# Side-chain changes in a minibinder against the sporulation lipoprotein YhcN/YlaJ

The surface covered by the binder combined helices, loops and strand residues of the Ornithinibacillus sporulation lipoprotein YhcN/YlaJ. It was rich in charged side chains, with leucines and a tryptophan among them. The 64-residue minibinder met it mainly through its second and fourth helices. All structures and binding outcomes here were predicted by computer, not measured.

Target sequence: MRKYQFLLFIVFILTAGCTSSSSEPSEKTNPIHISNVSTKHSYDQSYANQAKSTLAQKKNVTKVFAVNSDKLLMIAIDVPHHERLQLKKYEKKLTKEMKKKFKKTSLKVEVSSDQKILWKLEQLEEEIRNGSISKKELKKKLEDISKLMKEKT

Starting binder: LRDFDYYFRNGDDYRGKYYYYRRYYFRSYREYYDAYRFLRRAGILDDDDIEFFEYMLRRFRRAQ

Folding the sequences together gives this model.
């Protein structure tokens, strides 16, 4: 019995060195840290965070910011330079995808590739994160950004 | 400079050019700087727009 245990132990040590160093770290044991913005004075940003998580996986999306109220989900994306018509086509495609994702919600969904909208949503995300904005202020600012997005081009 | 040729398509349509430059991602710092200077001289940019364009210029400079 002891002789058999020593033989198994020696063989196991010789092979364990190779297999231990290649043990599979679960990629899911360290979840991707998506910064969720939550404040007690603002709307829950779970829908905005879901939109960001989905769009951040797109190979052509280099930045994404999103903010929601109780009625409006605004999303802004940055993409590599393309001809203007191709950019509008891609924006329209992502708008359809996001509207489908959130169709069972009461949210109006808006997606923009406009650089000023991207900049404005980044600033609004920061205000929410800092706790420096009320629900009333957030809703007003989000509506103003929506109007800015819809200005005639 | 093809992007600048697009600027001048409609002559004095400064609002059309403003919306174009707000949405269009320029390929160089110089193109964006010239567009910004043009619109600023036209007097159609408010303080928020000036802050936005200056942010974009800083962004282009870091990318160059």
């Amino acid at each position: 019995m002891r002789k058999y245990q020593f033989l198994l132990f020696i063989v196991f040590i010789l092979t364990a060195g190779c297999t231990s160093s290649s043990s599979e770290p679960s990629e899911k044991t360290n979840p991707i840290h998506i910064s969720n913005v939550s404040t007690k004075h603002s709307y829950d940003q779970s829908y905005a965070n879901q939109a960001k998580s989905t769009l951040a996986q797109k190979k052509n999306v280099t930045k994404v910011f999103a903010v929601n109220s109780d009625k409006l989900l605004m999303i802004a994306i940055d993409v590599p330079h393309h001809e203007r018509l191709q950019l509008k086509k891609y924006e329209k495609k992502l708008t359809k995808e996001m509207k489908k994702k959130f169709k069972k919600t009461s949210l109006k969904v808006e997606v923009s590739s406009d650089q000023k909208i991207l900049w404005k949503l980044e600033q609004l995300e920061e205000e929410i994160r800092n706790g420096s904005i009320s629900k009333k202020e957030l809703k007003k600012k989000l509506e103003d950004i929506s109007k800015l997005m819809k200005e005639k081009t | 400079l093809r992007d600048f040729d697009y600027y001048f398509r409609n002559g004095d349509d400064y609002r059309g050019k403003y919306y174009y430059y707000r949405r269009y991602y320029f390929r160089s710092y110089r193109e964006y700087y010239d567009a910004y200077r043009f619109l600023r001289r036209a007097g159609i940019l408010d303080d928020d727009d000036i802050e936005f364009f200056e942010y974009m210029l800083r962004r282009f400079r870091r990318a160059q």

Each trial changed the binder alone and was compared with the reference, the best design up to that point.

## Trial 1

The first change was R to E at position 9, in helix 1, which had no stable contact with the target. The variant ranked better and became the reference. E9 made no stable contact either, so the interface did not explain the gain.

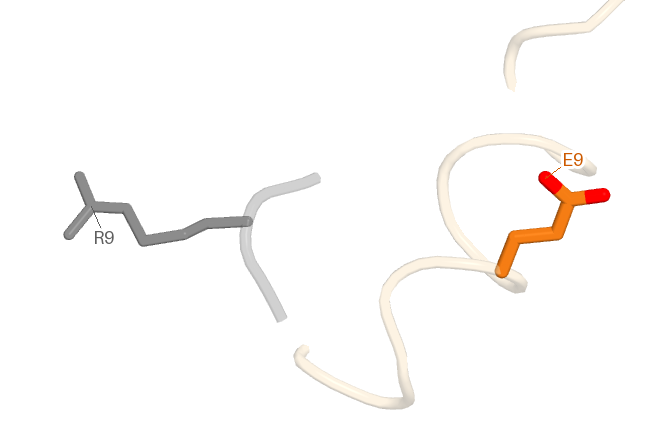
R to E at position 9, old binder overlaid on the new pose, with the old side chain gray, the new orange and no target residue (blue in close-ups) near enough to draw. These views use one predicted model apiece and draw its polar contacts as dashes; the text follows the consensus of the predictions, so the two can differ.

## Trial 2

In helix 4, F to D at position 52 replaced a ring lying against the target's Q115, K116 and W119. Predicted affinity fell sharply, and the reference stayed. The variant could not be placed reliably, probably because a short, charged side chain could not replace that broad nonpolar surface.

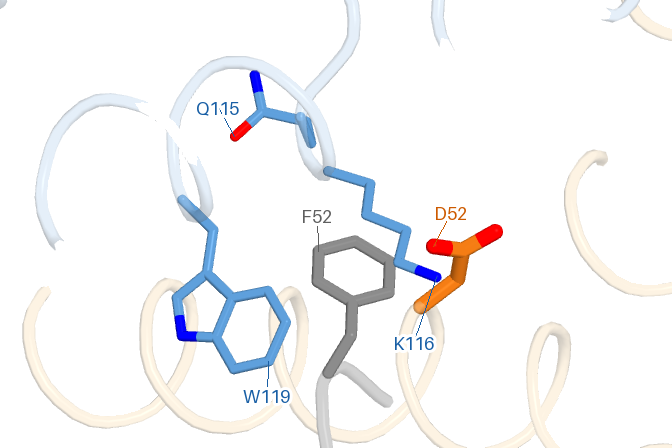
F to D at position 52, overlaid on the earlier pose, with target Q115, K116 and W119.

## Trial 3

Helix 2 received R to L at position 22 and R to E at position 23. R22 had formed salt bridges with target D114 and E151 and touched K116 and L148, while R23 lay against D114 and the like-charged K152. The variant was a far poorer predicted binder and was dropped. Its pose was uncertain. Removing positive charge and adding negative charge beside an acidic patch was the likely cause, although the changes could not be separated.

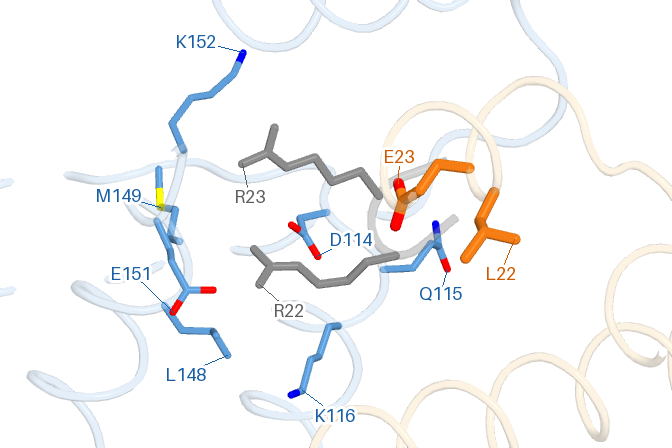
The changes at positions 22 and 23, overlaid on the earlier pose, near target D114, E151 and K152.

## Trial 4

Y to Q at loop position 24 accompanied Y to F at position 55 in helix 4. Y24 had rested on target R84 and L87, and Y55 on W119. The pair ranked worse and was discarded. F55 still met W119, whereas Q24 only grazed R84 and Q115, suggesting, without isolating it, a cost for losing the loop's ring.

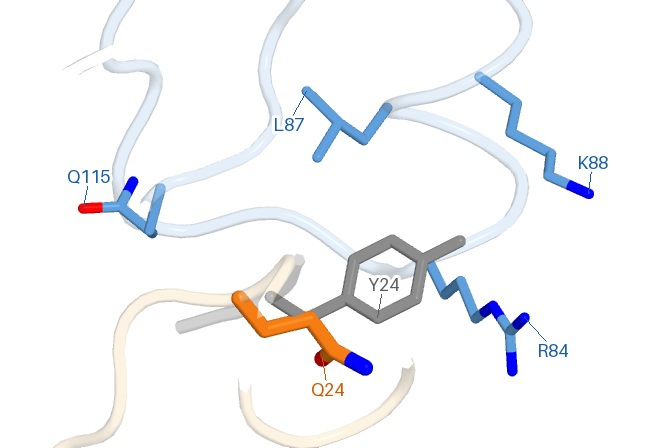
Y to Q at position 24, with target R84, L87, K88 and Q115.

## Trial 5

This trial combined Y to L at position 19, in helix 2, with D to E at position 48, in helix 4. Y19 had touched target K152 and hydrogen-bonded to E151; D48 had formed salt bridges with K116 and K120. Predicted affinity rose, giving a new reference.

The longer E48 kept those bridges and also reached W119. L19 settled against T153, while binder R15 gained a salt bridge with E151 and a hydrogen bond to the K152 backbone. Either change could have helped, by extending an acid's reach or by making room for R15.

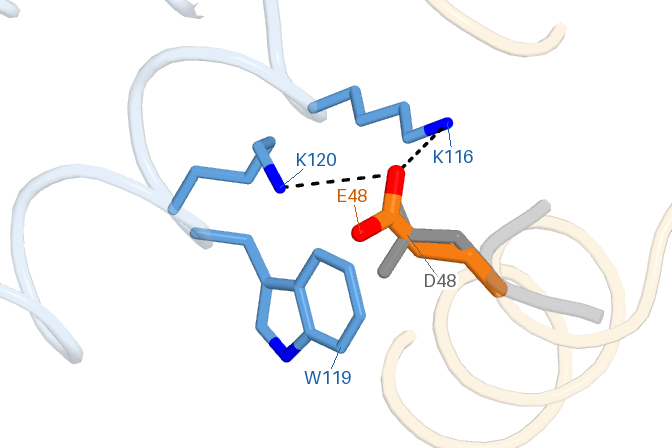
D to E at position 48, with target K116, W119 and K120.

## Trial 6

G to A at position 16 added a methyl group where helix 2 brushed target T153. The variant was predicted to bind much more weakly and was set aside. A16 held no stable contact, and binder R15 lost its salt bridge with E151. Even a methyl may have disturbed the local fit.

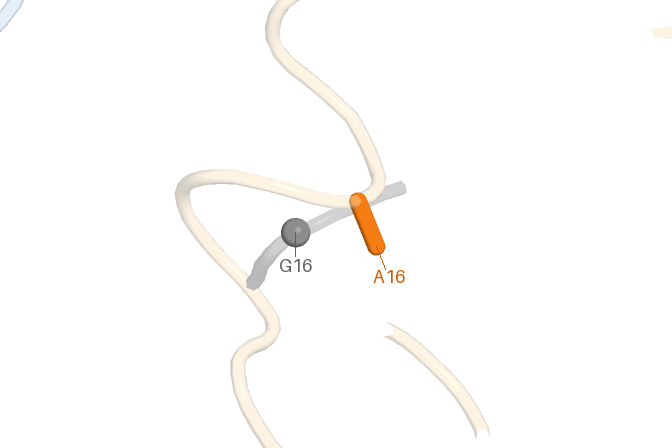
G to A at position 16, old binder overlaid on the new pose, with no target residue near enough to draw.

## Trial 7

The changes were D to R at position 3, in helix 1, and F to I at position 60, in helix 4. D3 had grazed target R84; F60 had no lasting contact. This was a better predicted binder and became the reference. Neither new residue held a target contact, leaving the gain unexplained.

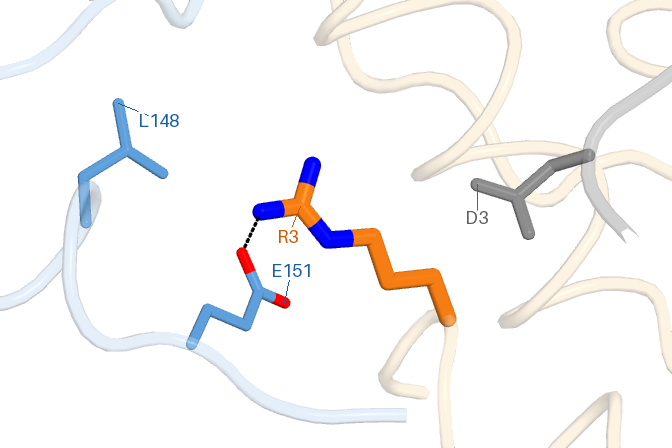
D to R at position 3, old binder overlaid on the new pose, with target L148 and E151.

## Trial 8

R to Y at position 23 removed an arginine that formed a salt bridge with target D114 and hydrogen bonds to the Q115 and E151 backbone. Predicted affinity fell, so the reference stood.

Y23 touched L87, K88, S113 and D114 and hydrogen-bonded to E91 and S113, and binder Y55 gained a hydrogen bond to E122. These additions apparently could not offset the lost charge pair and the loss of binder R15's hold on E151 through T153.

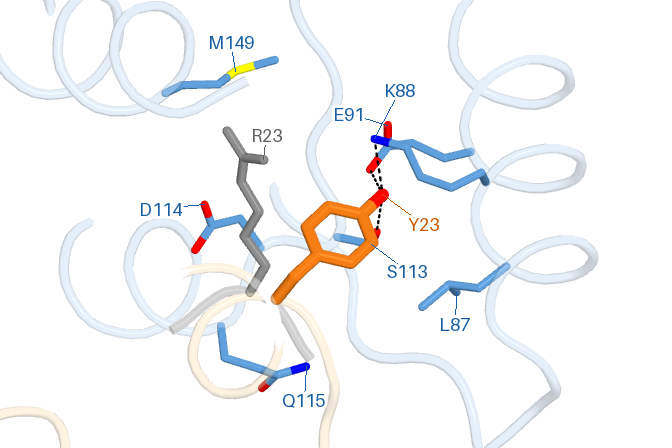
R to Y at position 23, with target L87, K88, E91, S113 and D114.

## Trial 9

Helix 2 received R to W at position 15 and Y to W at position 20. R15 had engaged target E151, K152 and T153, and Y20 had rested on R84. The variant ranked about the same and was not adopted. W20 still met R84, and W15 touched E151 and T153 while keeping the K152 backbone hydrogen bond. Ring contact may have compensated for the missing salt bridge.

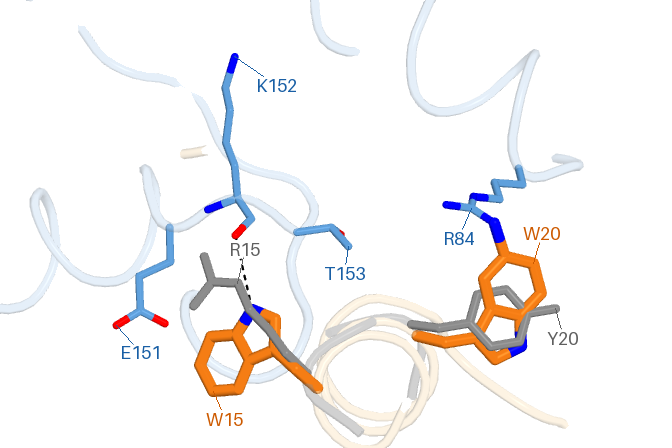
Tryptophans at positions 15 and 20, with target R84, E151, K152 and T153.

## Trial 10

R to L at position 22 was paired with Y to I at position 55, altering the residues that met target D114 and E151 and target W119, respectively. The variant ranked far worse and was rejected. No dependable pose emerged. The lost salt bridges, the lost ring or both could have been responsible.

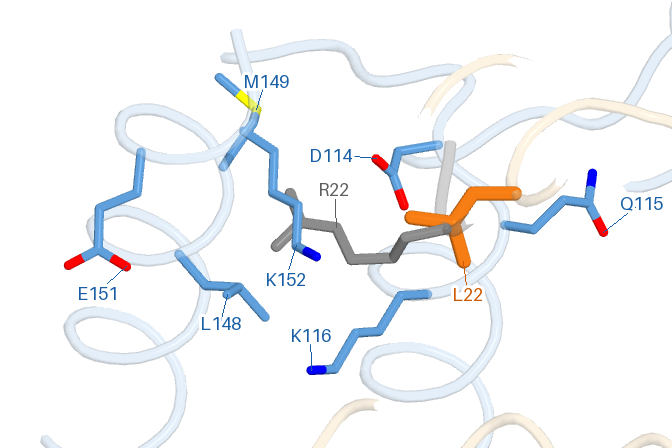
R to L at position 22, with target D114, K116, L148 and E151.

## Trial 11

F to H at position 4, a helix 1 site without stable contacts, came with R to M at position 15, the partner of target E151. Predicted affinity hardly moved, and the reference was retained. H4 stayed clear of the target, and M15 touched only T153, again suggesting that R15's salt bridge was dispensable.

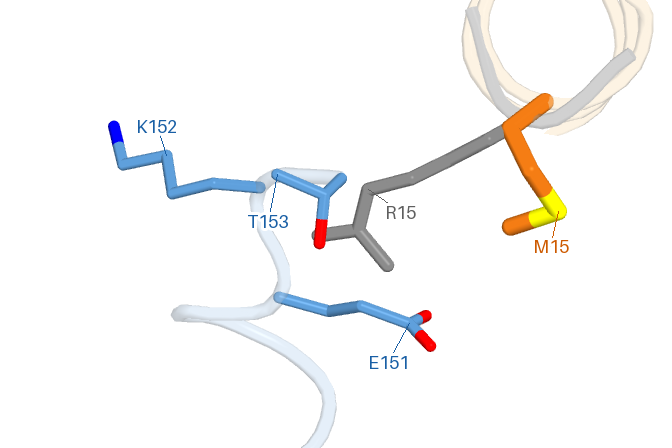
R to M at position 15, with target E151, K152 and T153.

## Trial 12

R to Y at position 22 accompanied E to K at position 51, in helix 4. R22 had bridged target D114 and E151, and E51 had lain against W119. Predicted to bind far more weakly, the variant was discarded. K51 still touched W119, but Y22 held no contact, and binder R15 and L19 lost interactions with E151 through T153. This pointed to R22 as an anchor for helix 2, though K51 may have contributed to the decline.

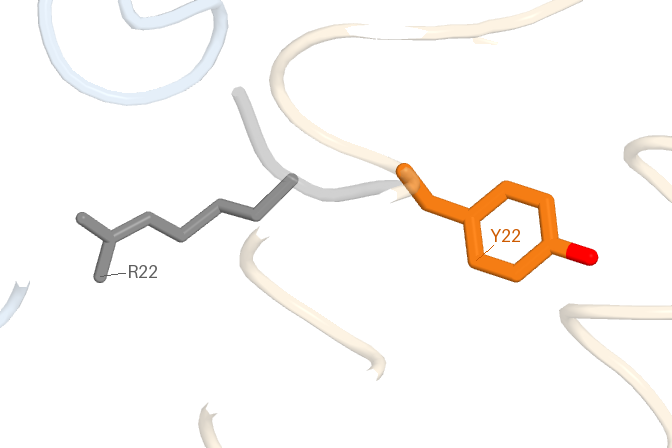
R to Y at position 22, old binder overlaid on the new pose, with no target residue near enough to draw.

## Trial 13

Y to R at loop position 25 replaced a ring touching target P80 and Q115. The ranking was essentially unchanged, as was the reference. R25 kept Q115 and exchanged P80 for a salt bridge with D78, apparently an even trade.

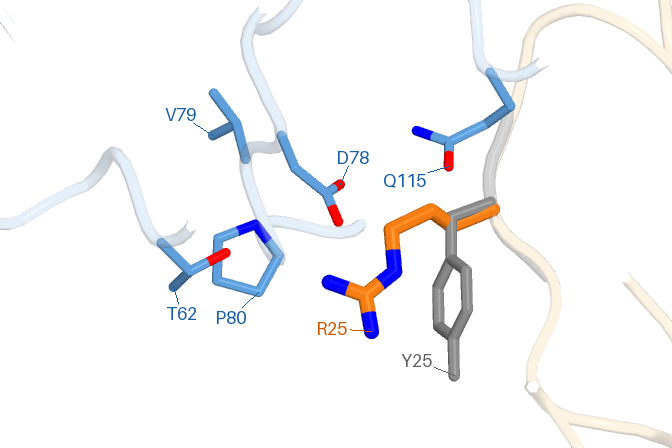
Y to R at position 25, with target D78, P80 and Q115.

## Trial 14

R to W at position 3 changed a residue with no lasting target contact. Predicted affinity held level, and the change was not kept. W3 also made no stable contact, which probably explained the tolerance, although binder R22 lost its backbone hydrogen bond with target K116.

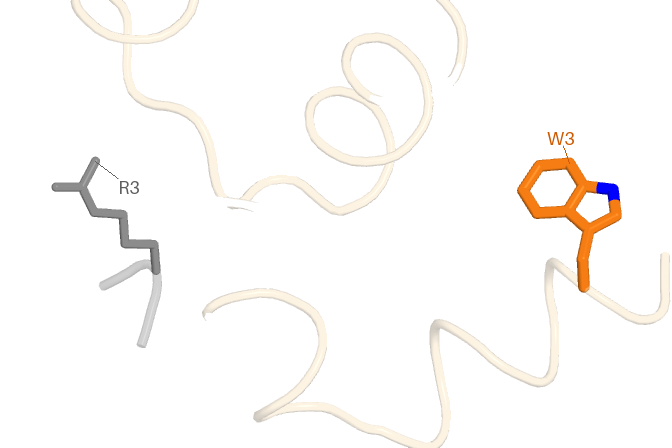
R to W at position 3, old binder overlaid on the new pose, with no target residue near enough to draw.

## Trial 15

F to N at position 4, away from the interface, was combined with E to W at position 51, against target W119. The result was a much poorer predicted binder, and the reference stayed. Its placement was unreliable. W51 might have crowded W119, or N4 might have unsettled the binder's fold.

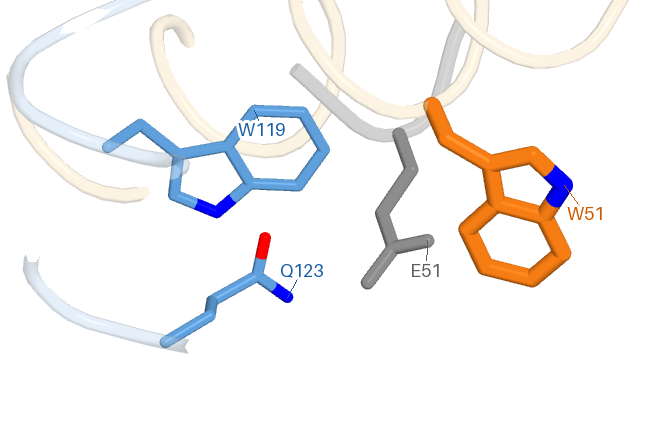
E to W at position 51, with target W119 and Q123.

## Trial 16

R to I at position 23, the partner of target D114, came with M to L at position 56, where helix 4 met Q115. Predicted affinity fell steeply, and the variant was dropped. I23 kept contact with D114 and the Q115 backbone but could form no salt bridge, while L56 only skimmed Q115. Binder R15, R22 and Y25 also lost interactions, suggesting a broadly loosened interface.

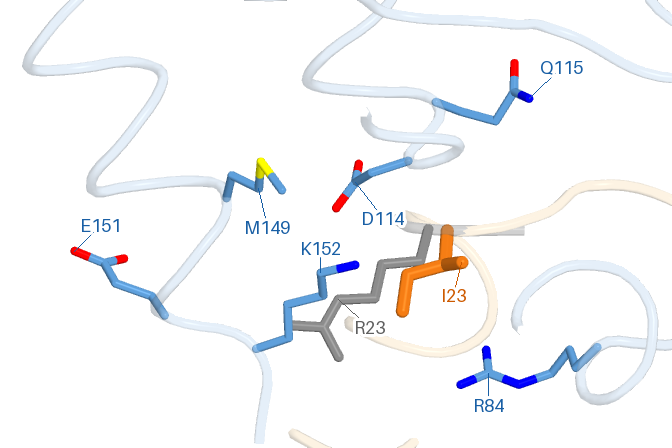
R to I at position 23, with target D114, Q115 and E151.

## What the target favored

The best design came from trial 7 and carried R3, E9, L19, E48 and I60. It ranked far better than the start, with a confidently predicted interface.

Final binder: LRRFDYYFENGDDYRGKYLYYRRYYFRSYREYYDAYRFLRRAGILDDEDIEFFEYMLRRIRRAQ

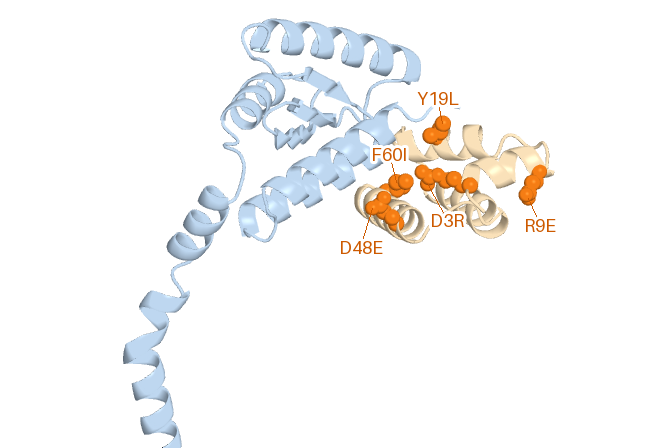
The final complex, with the target pale blue, the binder pale orange and side chains differing from the start as orange spheres.

The predictions favored arginines at binder positions 22 and 23, facing the target's acidic D114 and E151, and acids at 48 and 49, facing its basic K116 and K120. They favored F52 against target Q115, K116 and W119, with a ring beside W119 at position 55. Binder Y24 on target R84 and L87, and M56 on Q115, appeared worth keeping, although neither was tested alone. L19 and E48 were favored as a pair, while positions 15, 20 and 25 tolerated alternatives.

The predictions argued against removing either central arginine, placing aspartate at 52 or enlarging G16, and, less certainly, against tryptophan at 51.